# Reshaping a minibinder against a DUF1353 protein

The target is a DUF1353 domain-containing protein from a Verrucomicrobiota bacterium.

Target sequence: MSDQFLNELNLWCLSRQEAIAATGNANSPYFKLITPLQYRSTLLGGIIEVPKDFLSDLGSIPRTVWWWLSPDDYDISYPSVVHDYIYKQKGDLSAQQLPQKRVNRETADRVLREAMAAVGASGFRQTVVYNAVRTFGPRW

Starting binder: DDDDEVAELEAQVDAALKKPGGDDTKEELKRLAKRLLSIMVAAVRDAEANNDDGYEDEFAEFLSLYIRASRAIQKMNQ

Folding the sequences together gives this model.
């Protein structure tokens, strides 16, 4: 675990029925954080906390790269949860203890690349994933 | 084979980048970028399954094309 991720990612993988109950209609898997995830970001100027009970469907990450999102692939799994959180907030970080209270998609995508570097992802992986979210990620 | 595929994709990317920007060109570049992305993700998956660390050099040309197509799409989105 890198020095920039202050705790471990702990996810509960929802069943299809649990995902439907929580979201109304899920054609994607959902993962619930059972503990908060804290990431120290130079770009954001502080610690961003993905809260306990956040439901991530990793919708900010193109499905093509989901092959890399196994629980054991720290190059992608930890950064993608942070990224999905920022996307689900549509860049509104006002609930965080951060100097930037609102960020745009480009900043969110740069945070993903920064977090991948922090966990030791290769430059190749960083470049592929960054350009994938820049190009194909949902807009807000 | 990979050399033929990268040459064909390069020709398609180069041709698309010469066209005026528009919705048709953007959709063509998106198709090419998705194809390139799929190739590179599969390469990493296969390399990991075989404990092969050499995939980055092997797929550098695909990565270059992917960046070029992706950057053009991103510019069209602005």
């Amino acid at each position: 675990m890198s020095d920039q991720f202050l705790n471990e990612l702990n996810l509960w993988c929802l069943s299809r029925q649990e995902a439907i109950a929580a979201t109304g209609n899920a054609n994607s898997p959902y993962f619930k954080l059972i503990t908060p995830l804290q990431y120290r970001s130079t770009l954001l100027g502080g610690i961003i906390e993905v809260p306990k009970d956040f439901l991530s469907d990793l919708g900010s990450i193109p499905r093509t790269v989901w092959w890399w999102l196994s629980p054991d692939d720290y190059d992608i799994s930890y950064p993608s949860v942070v990224h999905d959180y920022i996307y689900k907030q549509k860049g509104d970080l006002s609930a965080q203890q951060l100097p930037q209270k609102r960020v745009n998609r480009e900043t969110a995508d740069r945070v993903l690349r920064e977090a991948m570097a922090a966990v030791g992802a290769s430059g190749f992986r960083q470049t592929v994933v960054y350009n994938a979210v820049r190009t194909f990620g949902p807009r807000w | 084979d990979d050399d033929d595929e990268v040459a064909e994709l390069e020709a398609q990317v180069d041709a698309a980048l010469k066209k005026p920007g528009g919705d048709d060109t953007k959709e063509e570049l998106k198709r090419l970028a998705k194809r390139l992305l799929s190739i590179m993700v599969a390469a990493v998956r296969d390399a990991e399954a075989n404990n092969d660390d050499g995939y980055e050099d092997e797929f550098a040309e695909f990565l270059s094309l992917y960046i070029r197509a992706s950057r053009a799409i991103q510019k069209m989105n602005q």

All structures and binding effects described here were computed, not measured.

## Trial 1: L37->V/N77->R

Binder L37, in helix 2, lay against the target's T64 and A132, while N77, in helix 3, grazed target T135 and R139. The mutations were predicted to diminish binding sharply, so the starting design remained the reference. No reliable complex emerged. Valine may have lacked reach, or arginine may have repelled target R139.

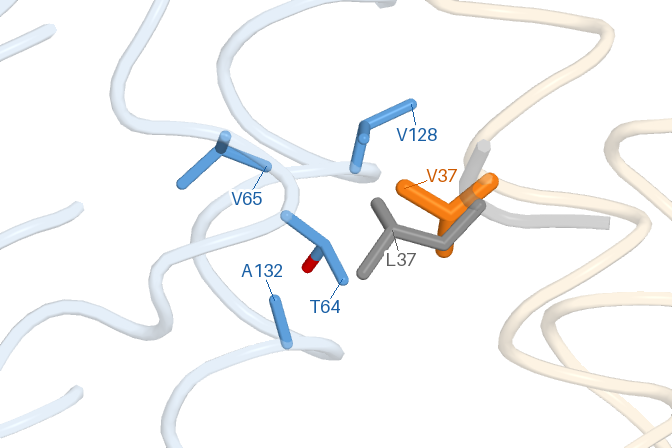
L37->V near target T64 and A132, with the old side chain gray, the new one orange and target residues blue. These views use one predicted model apiece and draw its polar contacts as dashes; only those that persist from model to model count as bonds in the text.

## Trial 2: L63->G/I67->V

In helix 3, L63 rested on the target's F124 and T127, and I67 on T127. Predicted binding diminished greatly. G63 made no lasting contact, V67 only brushed the target, and binder F59 left target F124. Glycine probably sacrificed both packing and helix stability.

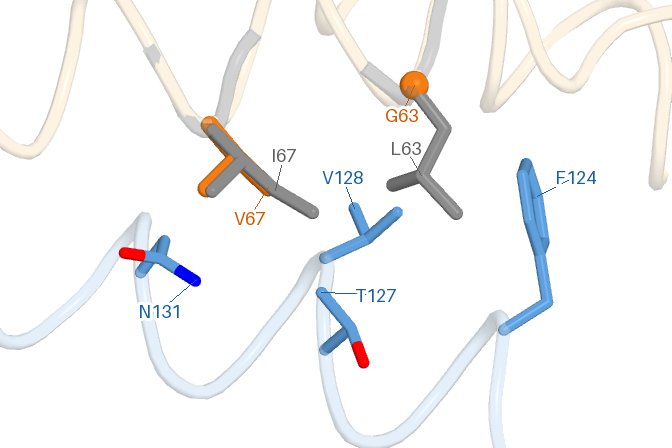
L63->G/I67->V beside target F124, T127, V128 and N131.

## Trial 3: E5->V/I67->T

E5, in helix 1, lay outside the interface, while I67 touched the target's T127. Predicted binding was essentially unchanged, and the reference stood. T67 skimmed target N131, and binder F59 gained packing as M40 lost it. Position 67 apparently did not require a wholly nonpolar side chain.

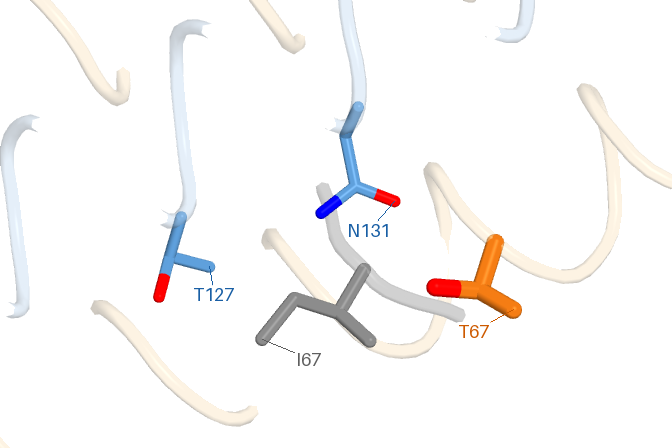
I67->T near target T127 and N131.

## Trial 4: L63->V/N77->W

L63 covered the target's F124 and T127, and N77 lay at the fringe, by target T135 and R139. The pair was predicted to diminish binding severely, and the binder could not be placed with confidence. Valine's poor fit to helices or tryptophan's bulk could have been responsible.

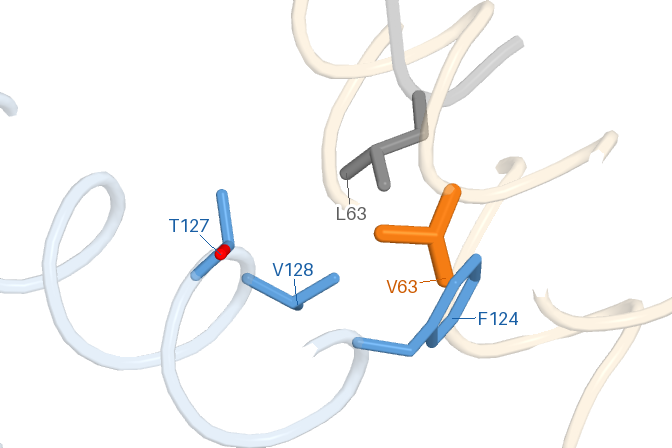
L63->V laid onto the reference pose, near target F124, T127 and V128.

## Trial 5: F59->K/R71->L

In helix 3, F59 leaned on the target's F124, and R71 brushed target N131. The mutations diminished predicted binding. K59 still reached F124, but L71 made no stable contact and binder L63 lost target T127. A flexible, charged lysine was probably a poorer partner for F124 than a ring.

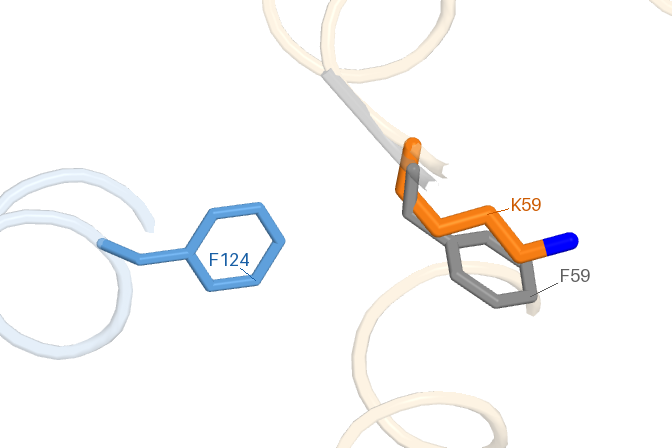
F59->K against target F124.

## Trial 6: R45->K/Y66->L

R45, in helix 2, lay on the target's W67. Y66, in helix 3, packed against target V128 and N131 and hydrogen-bonded to the backbone of V128 and A132. This pair was predicted to boost binding and became the reference.

K45 stayed on W67, while L66 kept only the N131 contact. Binder L63 reached target V128 and S70 gained a hydrogen bond to N131, although Q74 lost its bonds to N131 and T135. The smaller leucine may have let helix 3 settle differently, but neither mutation was tested alone.

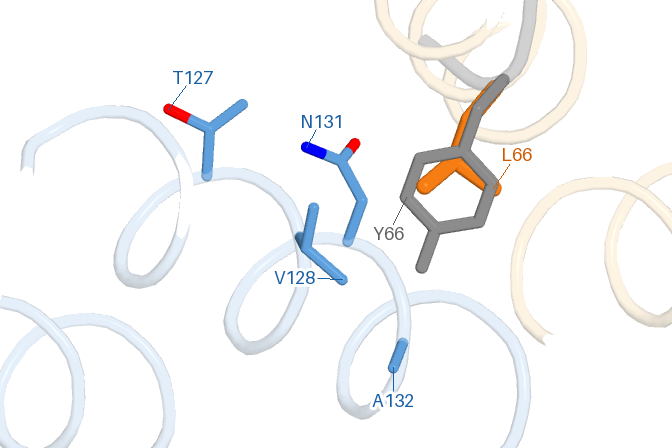
Y66->L among target T127, V128, N131 and A132.

## Trial 7: F59->Y/Q74->N

F59 sat on the target's F124, while Q74, farther along helix 3, packed against and hydrogen-bonded to target R134. A boost in predicted binding made this variant the reference.

Y59 preserved the aromatic contact. N74 bonded to both the side chain and the backbone of R134, although binder E56 lost its bond to target S122. The shorter amide may have suited that spacing, though the tyrosine could also have contributed.

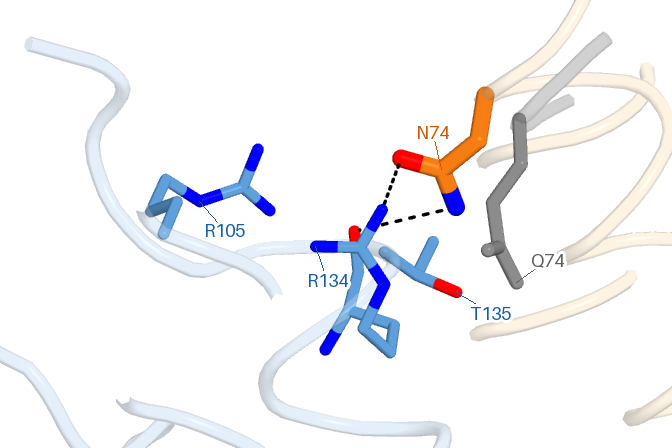
Q74->N near target R105, R134 and T135.

## Trial 8: L63->A/I67->T

L63 now spanned the target's F124, T127 and V128, and I67 touched T127. Binding was predicted to diminish. T67 hydrogen-bonded to target N131 and binder E56 regained target S122, but A63 hardly reached F124 and T127. In this setting, the polar gains apparently did not repay the lost packing.

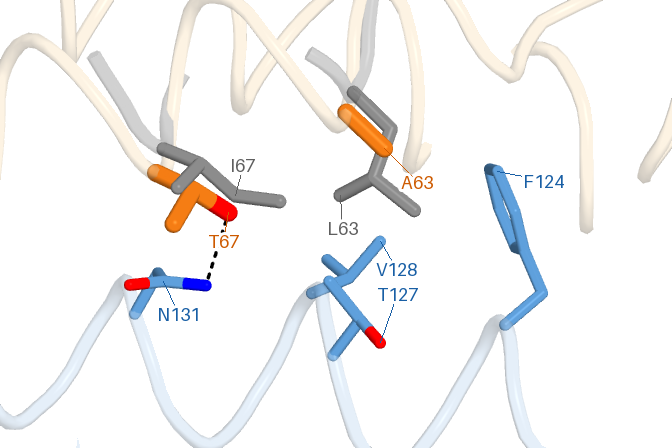
L63->A/I67->T facing target F124, T127, V128 and N131.

## Trial 9: V44->A/S70->V

V44, in helix 2, touched the target's W68 and F124, while S70, in helix 3, hydrogen-bonded to target N131 and T135. The mutations were predicted to diminish binding markedly. A44 kept both neighbors, and V70 lay against N131 without either bond. Binder K30, Y59 and L63 also lost packing. Removing the serine hydroxyl was a plausible cause.

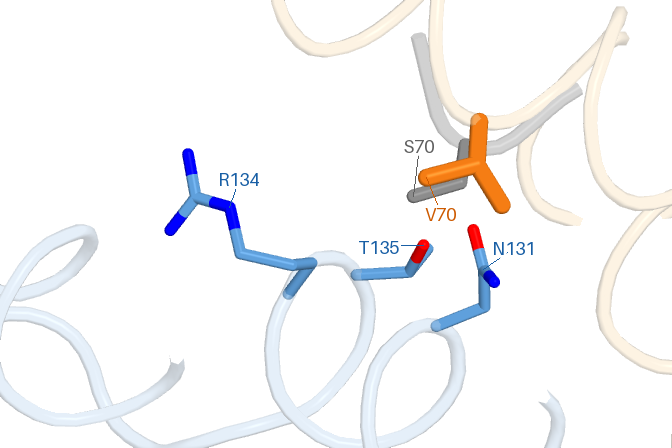
S70->V beside target N131, R134 and T135.

## Trial 10: G54->N/S70->V

G54 sat in a binder loop clear of the target, and S70 bonded to target N131 and T135. Predicted binding diminished steeply. N54 stayed clear, V70 could not make serine's bonds, and binder N74 lost its hold on the backbone of target R134. Valine seemed the likelier culprit, although replacing a loop glycine can strain a fold.

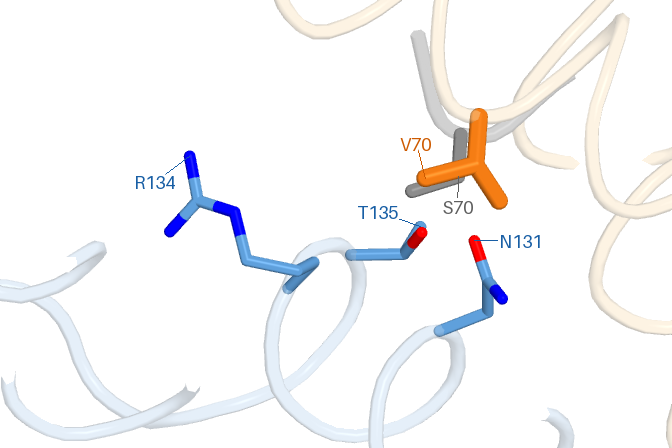
S70->V facing target N131, R134 and T135.

## Trial 11: K26->R/S70->V

K26, in helix 2, lay near the like-charged target R139, while S70 linked target N131 and T135. The variant was predicted to diminish binding heavily. R26 had no persistent contact, and the bonds from position 70 vanished again. Similar losses with three different partner mutations suggested that this spot needed a small polar side chain.

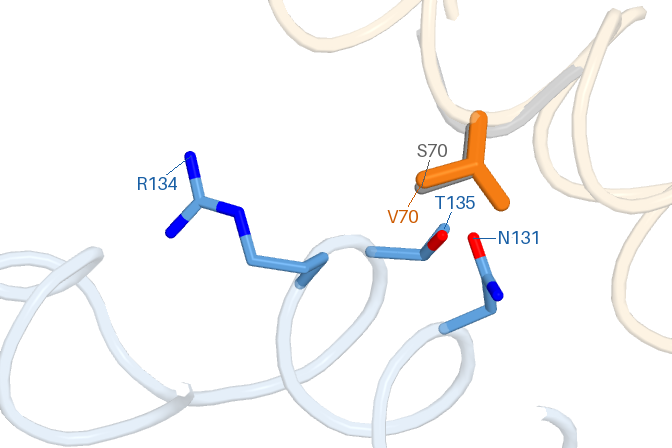
S70->V next to target N131, R134 and T135.

## Trial 12: Y55->M/L66->Q/N74->W/N77->E

Along helix 3, Y55 touched the target's F124, L66 touched N131, N74 bonded to R134, and N77 met R139. Together the mutations greatly diminished predicted binding, leaving no dependable pose. With so much of the helix altered, no single cause could be identified.

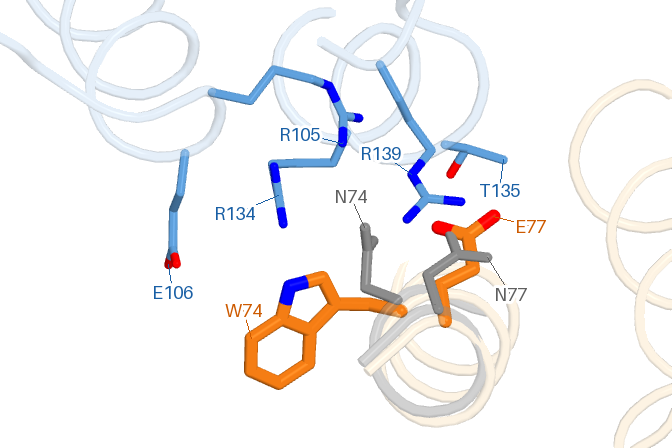
N74->W/N77->E laid onto the reference pose, near target R134, T135 and R139.

## Trial 13: M40->V/V41->L/V44->A/L63->A

Binder M40, V41, V44 and L63 together covered the target's W68, F124, T127 and V128. Binding was predicted to diminish substantially. V40 kept its partners and L41 added target T64, but A44 and Y59 lost F124, and A63 only grazed it. Shrinking several side chains at once, methionine included, probably left F124 too exposed.

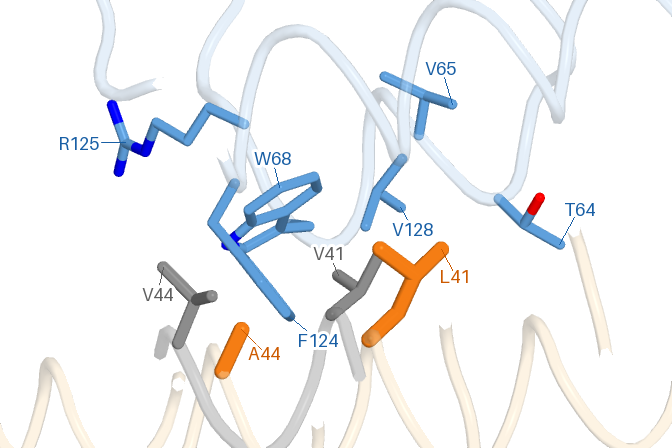
V41->L/V44->A near target T64, W68 and F124.

## Trial 14: L37->K/K45->E/L66->R/N74->R

L37 lay on the target's T64 and A132, K45 on W67 and L66 on N131, while N74 bonded to R134. Predicted binding diminished drastically, and no trustworthy complex resulted. Charges replacing the leucines would be costly to bury, and R74 may have repelled target R134.

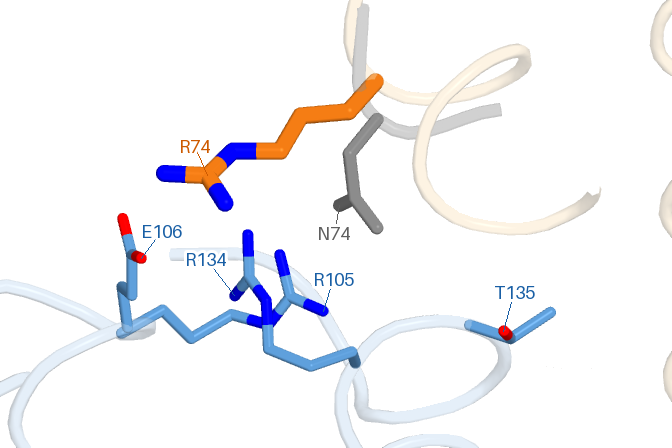
N74->R laid onto the reference pose, near target R105, E106 and R134.

## Trial 15: L66->H/N74->W

L66 rested against the target's N131, and N74 gripped target R134. These mutations were predicted to diminish binding strongly. H66 kept its contact, and W74 packed on N131 and R134 and bonded to target T135. However, the bonds to R134 disappeared, as did the one from binder S70 to N131. The bulkier rings likely disturbed this polar network.

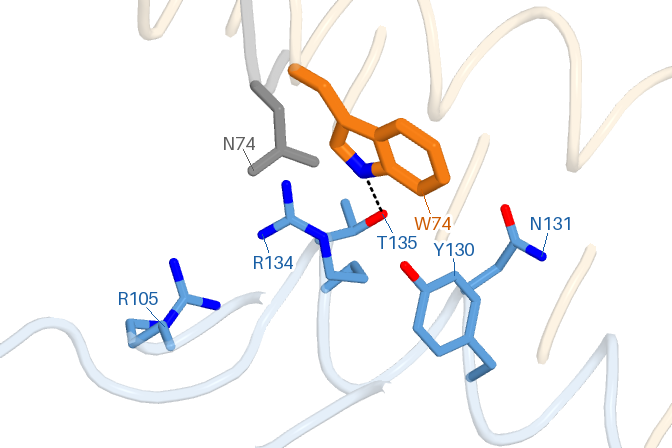
N74->W near target N131, R134 and T135.

## Trial 16: S38->L/E48->L

In helix 2, S38 brushed the target's T64, while E48 formed a salt bridge with target R125 but sat near the like-charged D73. Predicted binding held about level, and the reference was kept. L38 packed against T64 and L48 against target W67. New nonpolar contact and relief from repulsion may have offset the lost salt bridge.

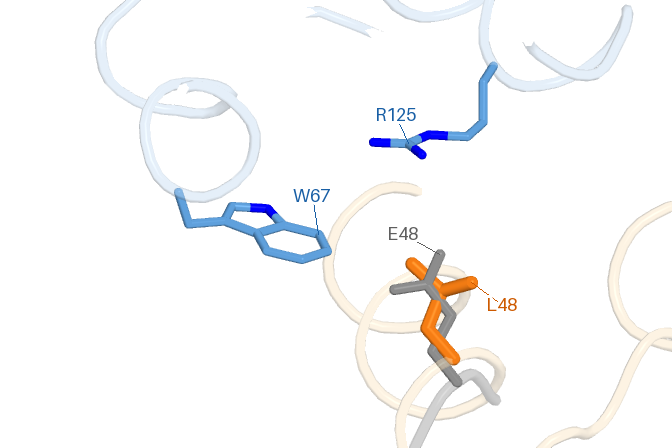
E48->L near target W67 and R125.

## Trial 17: V44->A/D53->K/L63->A/I67->T

V44 touched the target's W68 and F124, L63 spanned F124, T127 and V128, and I67 met T127. D53 lay in a loop away from the target. The combination was predicted to boost binding and became the reference.

A44 kept W68, A63 rested on F124, and T67 packed against and bonded to target N131. K53 made no lasting contact, while binder E56 regained target S122. Adding V44->A/D53->K had thus reversed the result of trial 8. Perhaps the paired alanines allowed a closer fit while M40 remained, or K53 acted indirectly; the contacts did not settle this.

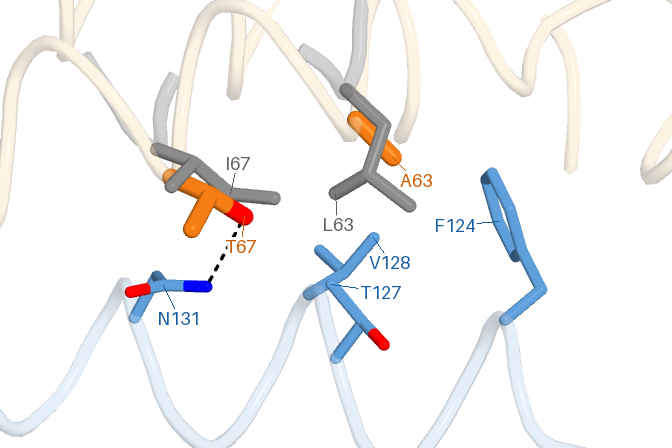
L63->A/I67->T alongside target F124, T127, V128 and N131.

## The best design

The trial 17 design was the best overall, carrying R45->K/Y66->L, F59->Y/Q74->N and V44->A/D53->K/L63->A/I67->T. Its interface was modelled with confidence, and its predicted binding far exceeded that of the starting design.

Final binder: DDDDEVAELEAQVDAALKKPGGDDTKEELKRLAKRLLSIMVAAAKDAEANNDKGYEDEYAEFASLLTRASRAINKMNQ

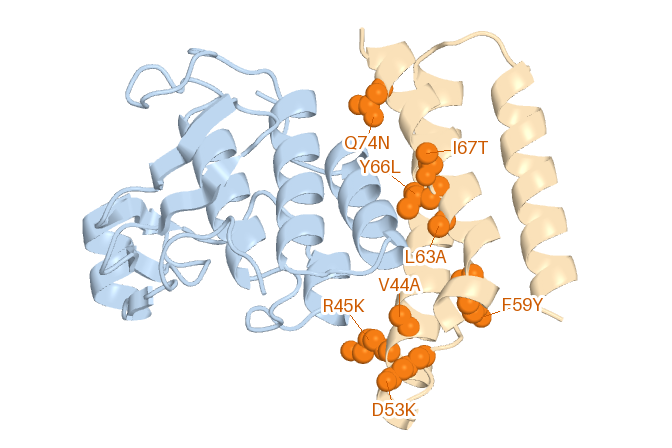
The final complex, with the target pale blue, the binder pale orange and side chains that differ from the start shown as orange spheres.

## What this target wants

The predictions favored nonpolar packing joined to a compact polar network. On helix 2, binder A33, K34 and L37 covered target F136, with L37 also reaching T64 and A132. Binder V41, A44 and K45 lay against the target's W67 and W68 patch. Target F124 was surrounded by binder M40, Y55, E56, Y59 and A63, with a ring preferred at 59 and leucine at 66 covering nearby target V128.

Farther along helix 3, the predictions favored short polar side chains: binder T67 for target N131, S70 for N131 and T135, and N74 for R134. The salt bridge from binder E48 to target R125 appeared replaceable.

The predictions argued against valine at binder position 70, bulky residues at 74, glycine or valine at 63, and shortening or charging L37, though each came with other mutations. Alanines at 44 and 63 were favored only in one combination, so they should be judged together with their neighbors.